Engineer: The target is bacterial ribonuclease HII: MKGILTDCSDRADNFSLERRLHQKGYCCVAGCDEAGRGPLAGPVVAACVVLPLECEHALFLDSKILPQQKRLDLNNHLLAIGASIGIGIVSEQQIDLINILQASLSAMRLAVENMTGTQPDFILVDGKFEVPLTIPQAALIKGESKSASIAAASIIAKVARDRIMEALHEQYPIYNFSRHKGYPTSEHREALCLHGPCPVHRMTFKGVREHVGLSAAPWP
The starting minibinder is: MSEEEIKRLLKIYKPIKRNIDNYLGYPLTEEDFEDKLPILKAIVSIQGGITEEQFKELKRRNQ

This is the structural model for those sequences.
Amino acid sequence: MKGILTDCSDRADNFSLERRLHQKGYCCVAGCDEAGRGPLAGPVVAACVVLPLECEHALFLDSKILPQQKRLDLNNHLLAIGASIGIGIVSEQQIDLINILQASLSAMRLAVENMTGTQPDFILVDGKFEVPLTIPQAALIKGESKSASIAAASIIAKVARDRIMEALHEQYPIYNFSRHKGYPTSEHREALCLHGPCPVHRMTFKGVREHVGLSAAPWP
Amino acid sequence: MSEEEIKRLLKIYKPIKRNIDNYLGYPLTEEDFEDKLPILKAIVSIQGGITEEQFKELKRRNQ
Repeated sequence: MKGILTDCSDRADNFSLERRLHQKGYCCVAGCDEAGRGPLAGPVVAACVVLPLECEHALFLDSKILPQQKRLDLNNHLLAIGASIGIGIVSEQQIDLINILQASLSAMRLAVENMTGTQPDFILVDGKFEVPLTIPQAALIKGESKSASIAAASIIAKVARDRIMEALHEQYPIYNFSRHKGYPTSEHREALCLHGPCPVHRMTFKGVREHVGLSAAPWP
Repeated sequence: MSEEEIKRLLKIYKPIKRNIDNYLGYPLTEEDFEDKLPILKAIVSIQGGITEEQFKELKRRNQ
């Protein structure tokens, strides 16, 4: 297994890992990734994706380097080619209860459980840790650059989380979640200073917890 | 999308119900439709695996 994973990452063929797993008898190889570990507000969202063997795998790049419109186009393309997709959403309240690492892993488990269509028999997971499932898997540091399946999952998760943050902006417009997606920008930190946290803030996170228990900053 | 449409989709699509239940941490209440409608709509749309246009078309087919 180690040689298969190492060789694929070095050759810039971002689907060779999946093909080699298929040659070993795995029928449904999924990639799994999450979005939203760093933000001060909103949920963590994970996606799990099984790509068709015959598609343009090179299209799927790390969601962080893609322009927003390209991410939306690729999200729609994934739906159109019939990829199997599951999404898991874990709330800011749950993040506060179990911490962000466990929330991320739980979101990925839920994403696998929610997959429509084909169930995976092997999972390529972005990061250091395996999903809490008994399905055979490999955790890949910088997995988005090594696996088209993980890259596709990163796109689905990012698009999904961005839409959730747009919805939260409708509810709590004073923080401007539609722009910063809950990340600790200077704008977001200023809003927290002036207004205090709202119900979808992660109350245990540094940058938020300093404001917990205080009303909004004094105003006339 | 209406509260009635959300309730109908929750009965039909287990992954939608599972993600809403997990997000809330408790059974959906009438107060949640007042307080959280944008996030509930977003979860329904996302878990349907379709764009807003495709989701509207799926709704038409179920009439």

Analyst: All structures and binding outcomes here are computed, not measured.

Engineer: Does the binder bind better with N22Q, D35E and Q47K?

Analyst: No, it is predicted to bind about the same, so the starting design remains the reference. Q22 trades a hydrogen bond to the target's I89 backbone for one to N114. E35 keeps its backbone bond to target Q171, while position 47 goes from marginal contact to nothing steady.

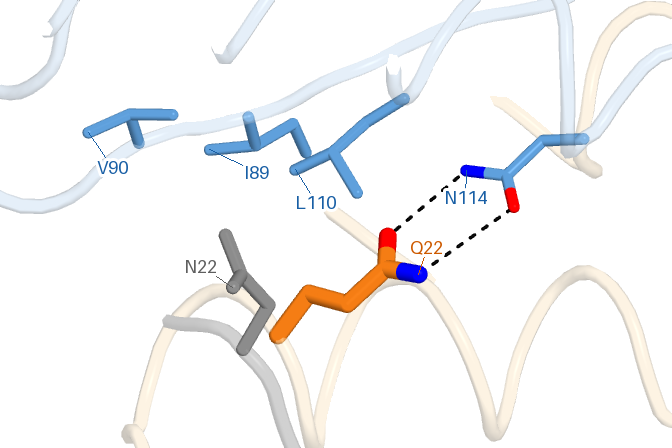
N22Q, with the old side chain gray, the new one orange, and target I89, L110 and N114 blue. The close-ups each come from a single predicted structure, whose polar contacts are dashed; the discussion ignores those that don't recur across predictions.

Engineer: Does a variant with N22S, I46L and Q47Y outperform the reference?

Analyst: Yes, in the predictions, and it becomes the reference. The smaller S22 preserves the bond to the target's I89 backbone. L46 still meets target A160 and R163 but exchanges I164 for I87, perhaps a better hydrophobic fit. Y47 has no steady partner in this model. No single substitution can take the credit.

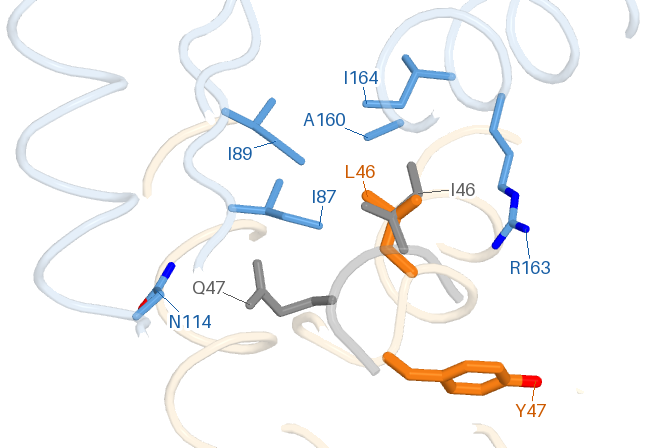
I46L and Q47Y with target I87, A160, R163 and I164.

Engineer: Do P15A and D35K leave affinity intact?

Analyst: Predicted affinity actually increases, so both carry forward. A15 touches target N114 as proline did, and alanine generally suits a helix better. K35 loses the backbone bond to target Q171, while binder I39 gains one. Binder Y47 now lies against target G86, I87 and T116, hydrogen-bonding to the I87 and N114 backbones. Either substitution might help it settle there.

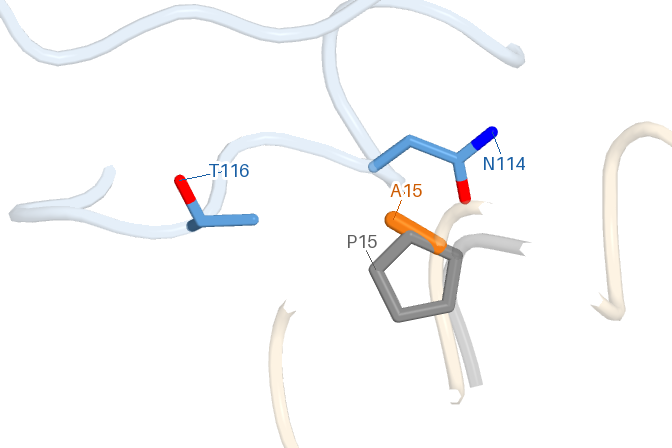
P15A with target N114 and T116.

Engineer: Can a variant with S22I, I43W and Y47S out-bind the reference?

Analyst: No, it is predicted to fall far short, and the reference stands. No reliable pose emerges, so I can only infer why. Isoleucine lacks serine's hydroxyl for bonding to target I89, tryptophan may crowd that same residue, and serine cannot cover the tyrosine's surface.

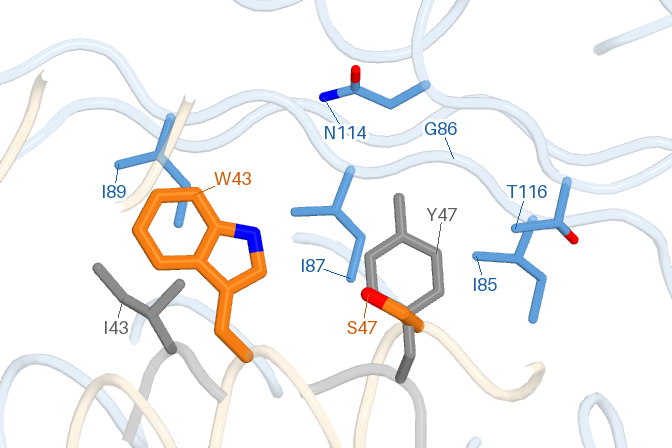
Y47S and I43W with target G86, I87, I89 and N114.

Engineer: Is binding better with K11Q, R18Y and Y47N?

Analyst: No, predicted binding is worse, so none is kept. Q11 still touches target T116. Y18 rests against target L110 and N114 and bonds to E113, but loses arginine's bond to N114. N47 touches target I85 and I87 without the tyrosine's hydrogen bonds, a plausible cost.

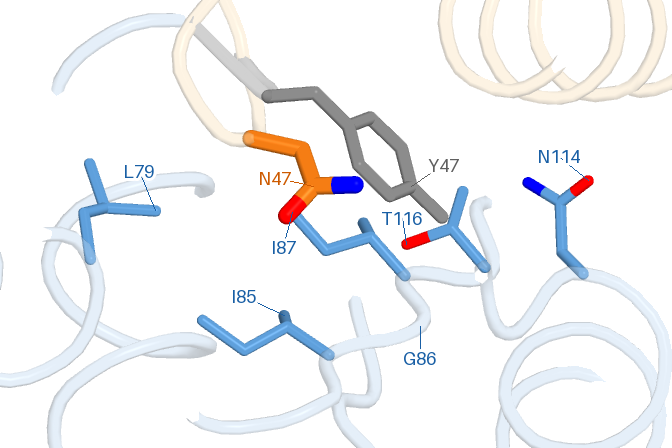
Y47N with target I85, I87, N114 and T116.

Engineer: Do N19R and I43M together outperform the reference?

Analyst: No, they underperform badly in the predictions and are dropped. In the reference, N19 bonds to the target's strand backbone at I87 and I89, and binder I43 leans on I89. Longer side chains may not fit there, though this variant cannot be placed with confidence.

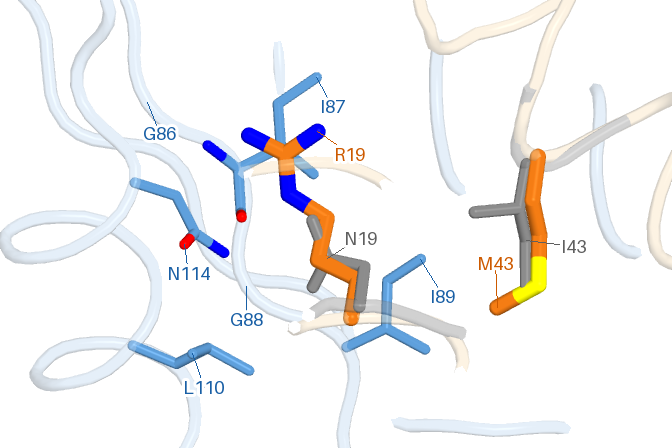
N19R and I43M laid onto the earlier design's pose, with target I87, G88 and I89.

Engineer: Does affinity survive K11R and Y47H?

Analyst: Computed affinity drops, so the reference stays. R11 gains a bond to the target's T116 backbone, but H47 only grazes target I87. The smaller ring apparently cannot bridge to target N114 as tyrosine does.

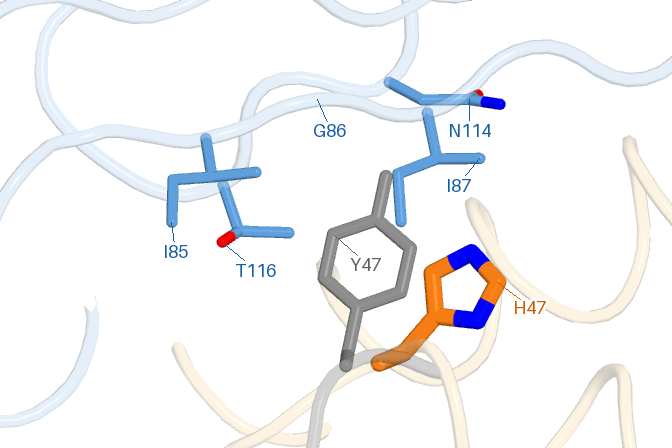
Y47H with target G86, I87, N114 and T116.

Engineer: Can N19L, Y23S and S45P beat the reference?

Analyst: No, predicted binding is far weaker, and they are discarded. L19 touches target I87 and I89, but its side chain cannot hydrogen-bond to their backbones. S23 loses the tyrosine's fit against target P43, S91 and E92, along with its bond to E92. Position 45 stays marginal, though proline could strain the binder's second helix.

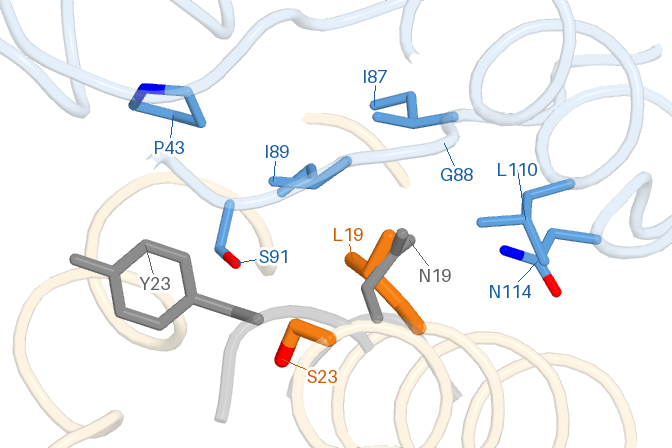
N19L and Y23S with target P43, I87, I89 and S91.

Engineer: Does the binder do better with A15W, P38K and I43L?

Analyst: No, modelled binding is about the same, leaving the reference unchanged. The pose shifts: W15 spreads across target I85, G86, I87 and T116, K38 bonds to target Q171, and L43 moves from target I89 to A160, R163 and I164. Binder R18 loses its bonds to target E113 and N114, so gains and losses may cancel.

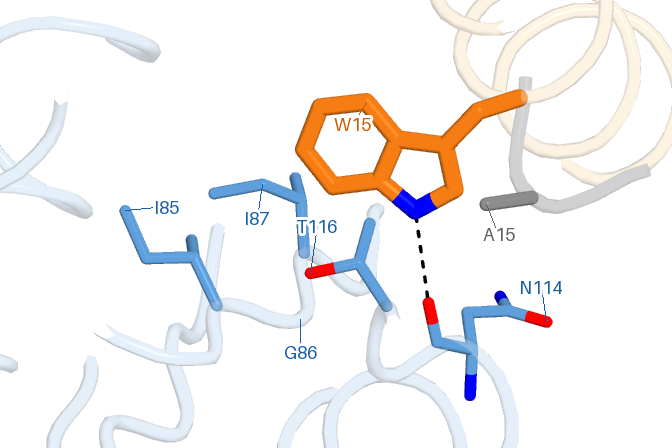
A15W with target I85, G86, I87, N114 and T116.

Engineer: Does a variant with K14R and K59W outperform the reference?

Analyst: Yes, it is predicted to, and it becomes the reference. Neither position, in the first and third helices respectively, steadily touches the target before or after. The binder's S45 backbone gains a bond to target R163, while binder I39 loses target L168 and its bond to Q171. The contacts do not explain this gain.

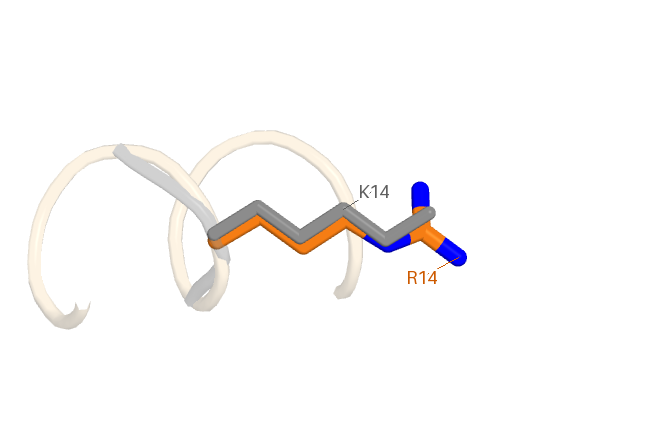
K14R, with no target residue close enough to draw.

Engineer: Do L46R and Y47K preserve affinity?

Analyst: No, predicted affinity drops sharply, and neither is kept. The binder adopts a different pose, with both positions losing steady contact. Flexible, charged side chains probably suit the hydrophobic surface around target I87 and A160 poorly, and target R163 may repel them.

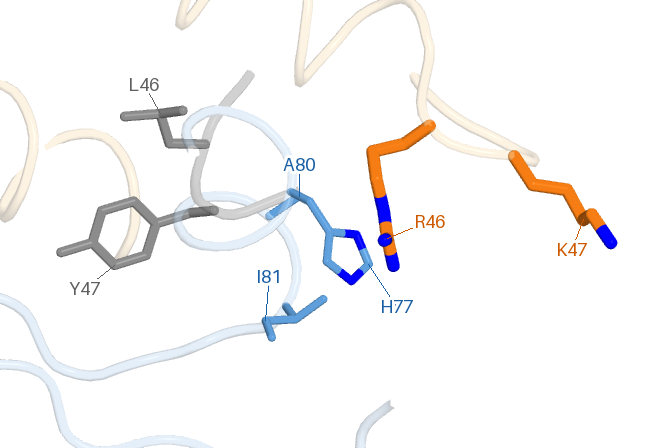
Y47K and L46R, with the old binder laid onto the new pose, near target H77, A80 and I81.

Engineer: Can a variant with Y23W, L46I and Y47N out-bind the reference?

Analyst: No, it falls short in the predictions and is set aside. W23 keeps most of the tyrosine's contacts, including the bond to target E92, and I46 keeps leucine's partners while adding target I164. N47 holds nothing steadily, making it the likeliest cause, although this step does not isolate it.

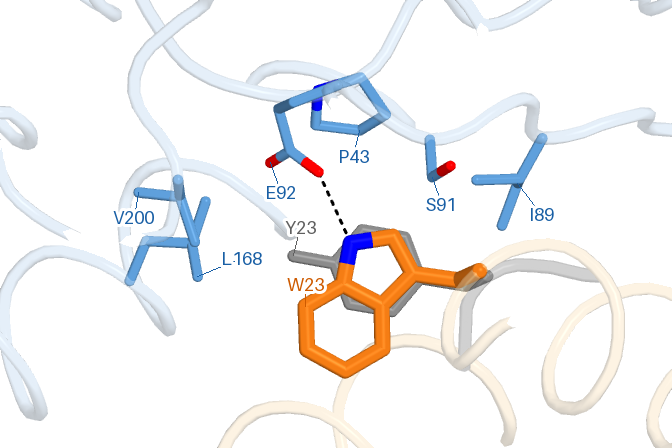
Y23W with target P43, I89, S91 and E92.

Engineer: Is binding better with K36L and G48F?

Analyst: No, it is expected to be worse, so the reference holds. L36 loses a faint touch on target Q171, while F48 gains contact with target L79. That hardly explains the decline, but the binder's loop may need glycine's flexibility.

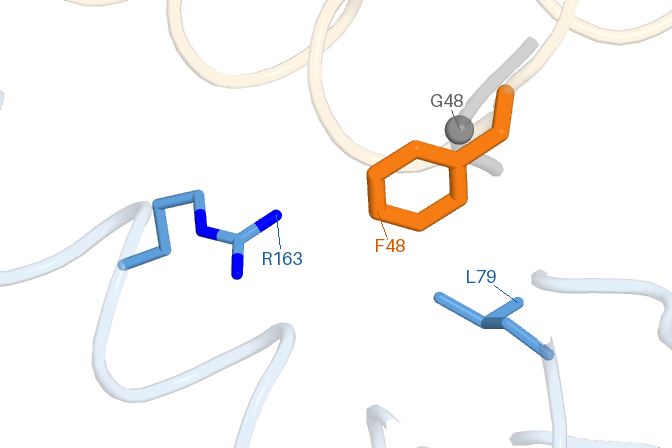
G48F with target L79 and R163.

Engineer: Do A15N, L46V and Y47D outperform the reference?

Analyst: No, computed binding is much worse, and none carries forward. N15 adds a bond to the target's N114 backbone, but the shorter V46 no longer reaches target R163. D47 gives up all the tyrosine's contacts and merely brushes target L79. Those losses probably outweigh the new bond.

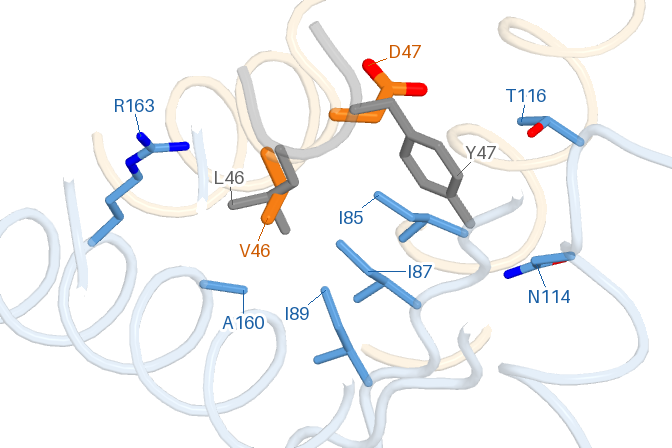
L46V and Y47D with target I87, N114, A160 and R163.

Engineer: Is affinity intact after P38F, Y47E and G48N?

Analyst: No, predicted affinity falls steeply, so the reference remains. The substitutions remove the proline resting on target A167 and E170, the bridging tyrosine and the loop's glycine. Without a dependable pose, their effects cannot be traced.

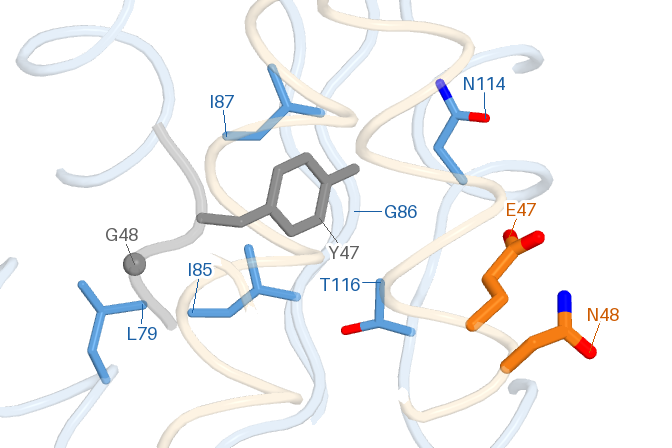
Y47E and G48N laid onto the earlier design's pose, with target L79, I87 and N114.

Engineer: Can a variant with I39F and G48Y out-bind the reference?

Analyst: No, it is predicted to fall short and is not kept. F39 meets target I164 as isoleucine did, and Y48 only skims target L79. Binder K11, Y23 and Y47 lose contact with target T116, I89 and G86, respectively, suggesting that the added bulk disturbs the fit.

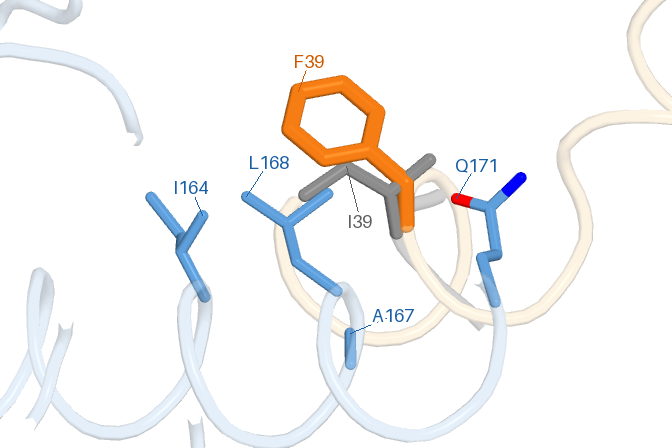
I39F with target I164, A167, L168 and Q171.

Engineer: Which design is best overall?

Analyst: The one carrying K14R, P15A, N22S, D35K, I46L, Q47Y and K59W. Its interface is confidently modelled, and it is predicted to bind far better than the start: MSEEEIKRLLKIYRAIKRNIDSYLGYPLTEEDFEKKLPILKAIVSLYGGITEEQFKELWRRNQ

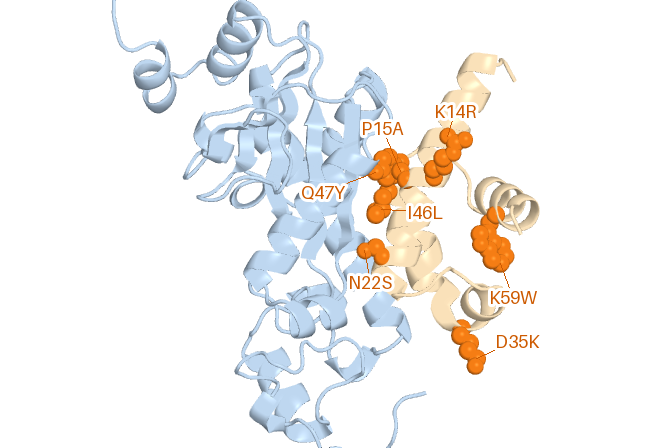
The final complex, with the target pale blue, the binder pale orange, and side chains that differ from the start as orange spheres.

Engineer: What does this target want from a binder?

Analyst: The predictions favor compact polar side chains at binder positions 19 and 22, bonding to the target's strand backbone at I87 and I89. Beside them, they favor an aromatic residue at 23 that can bond to target E92, with binder A15 and R18 meeting target N114. On the second helix, aliphatic I39, I43 and L46 cover target I164, I89, I87 and A160. In the loop, they favor tyrosine at 47, bridging target I87 and N114. Every variant replacing it fares worse, though always with other substitutions present.

They disfavor charge at binder positions 46 and 47, replacing N19 or G48, and shrinking Y23, all inferences from combined substitutions. Extra contacts alone do not ensure better predicted binding, and positions away from the interface can matter too.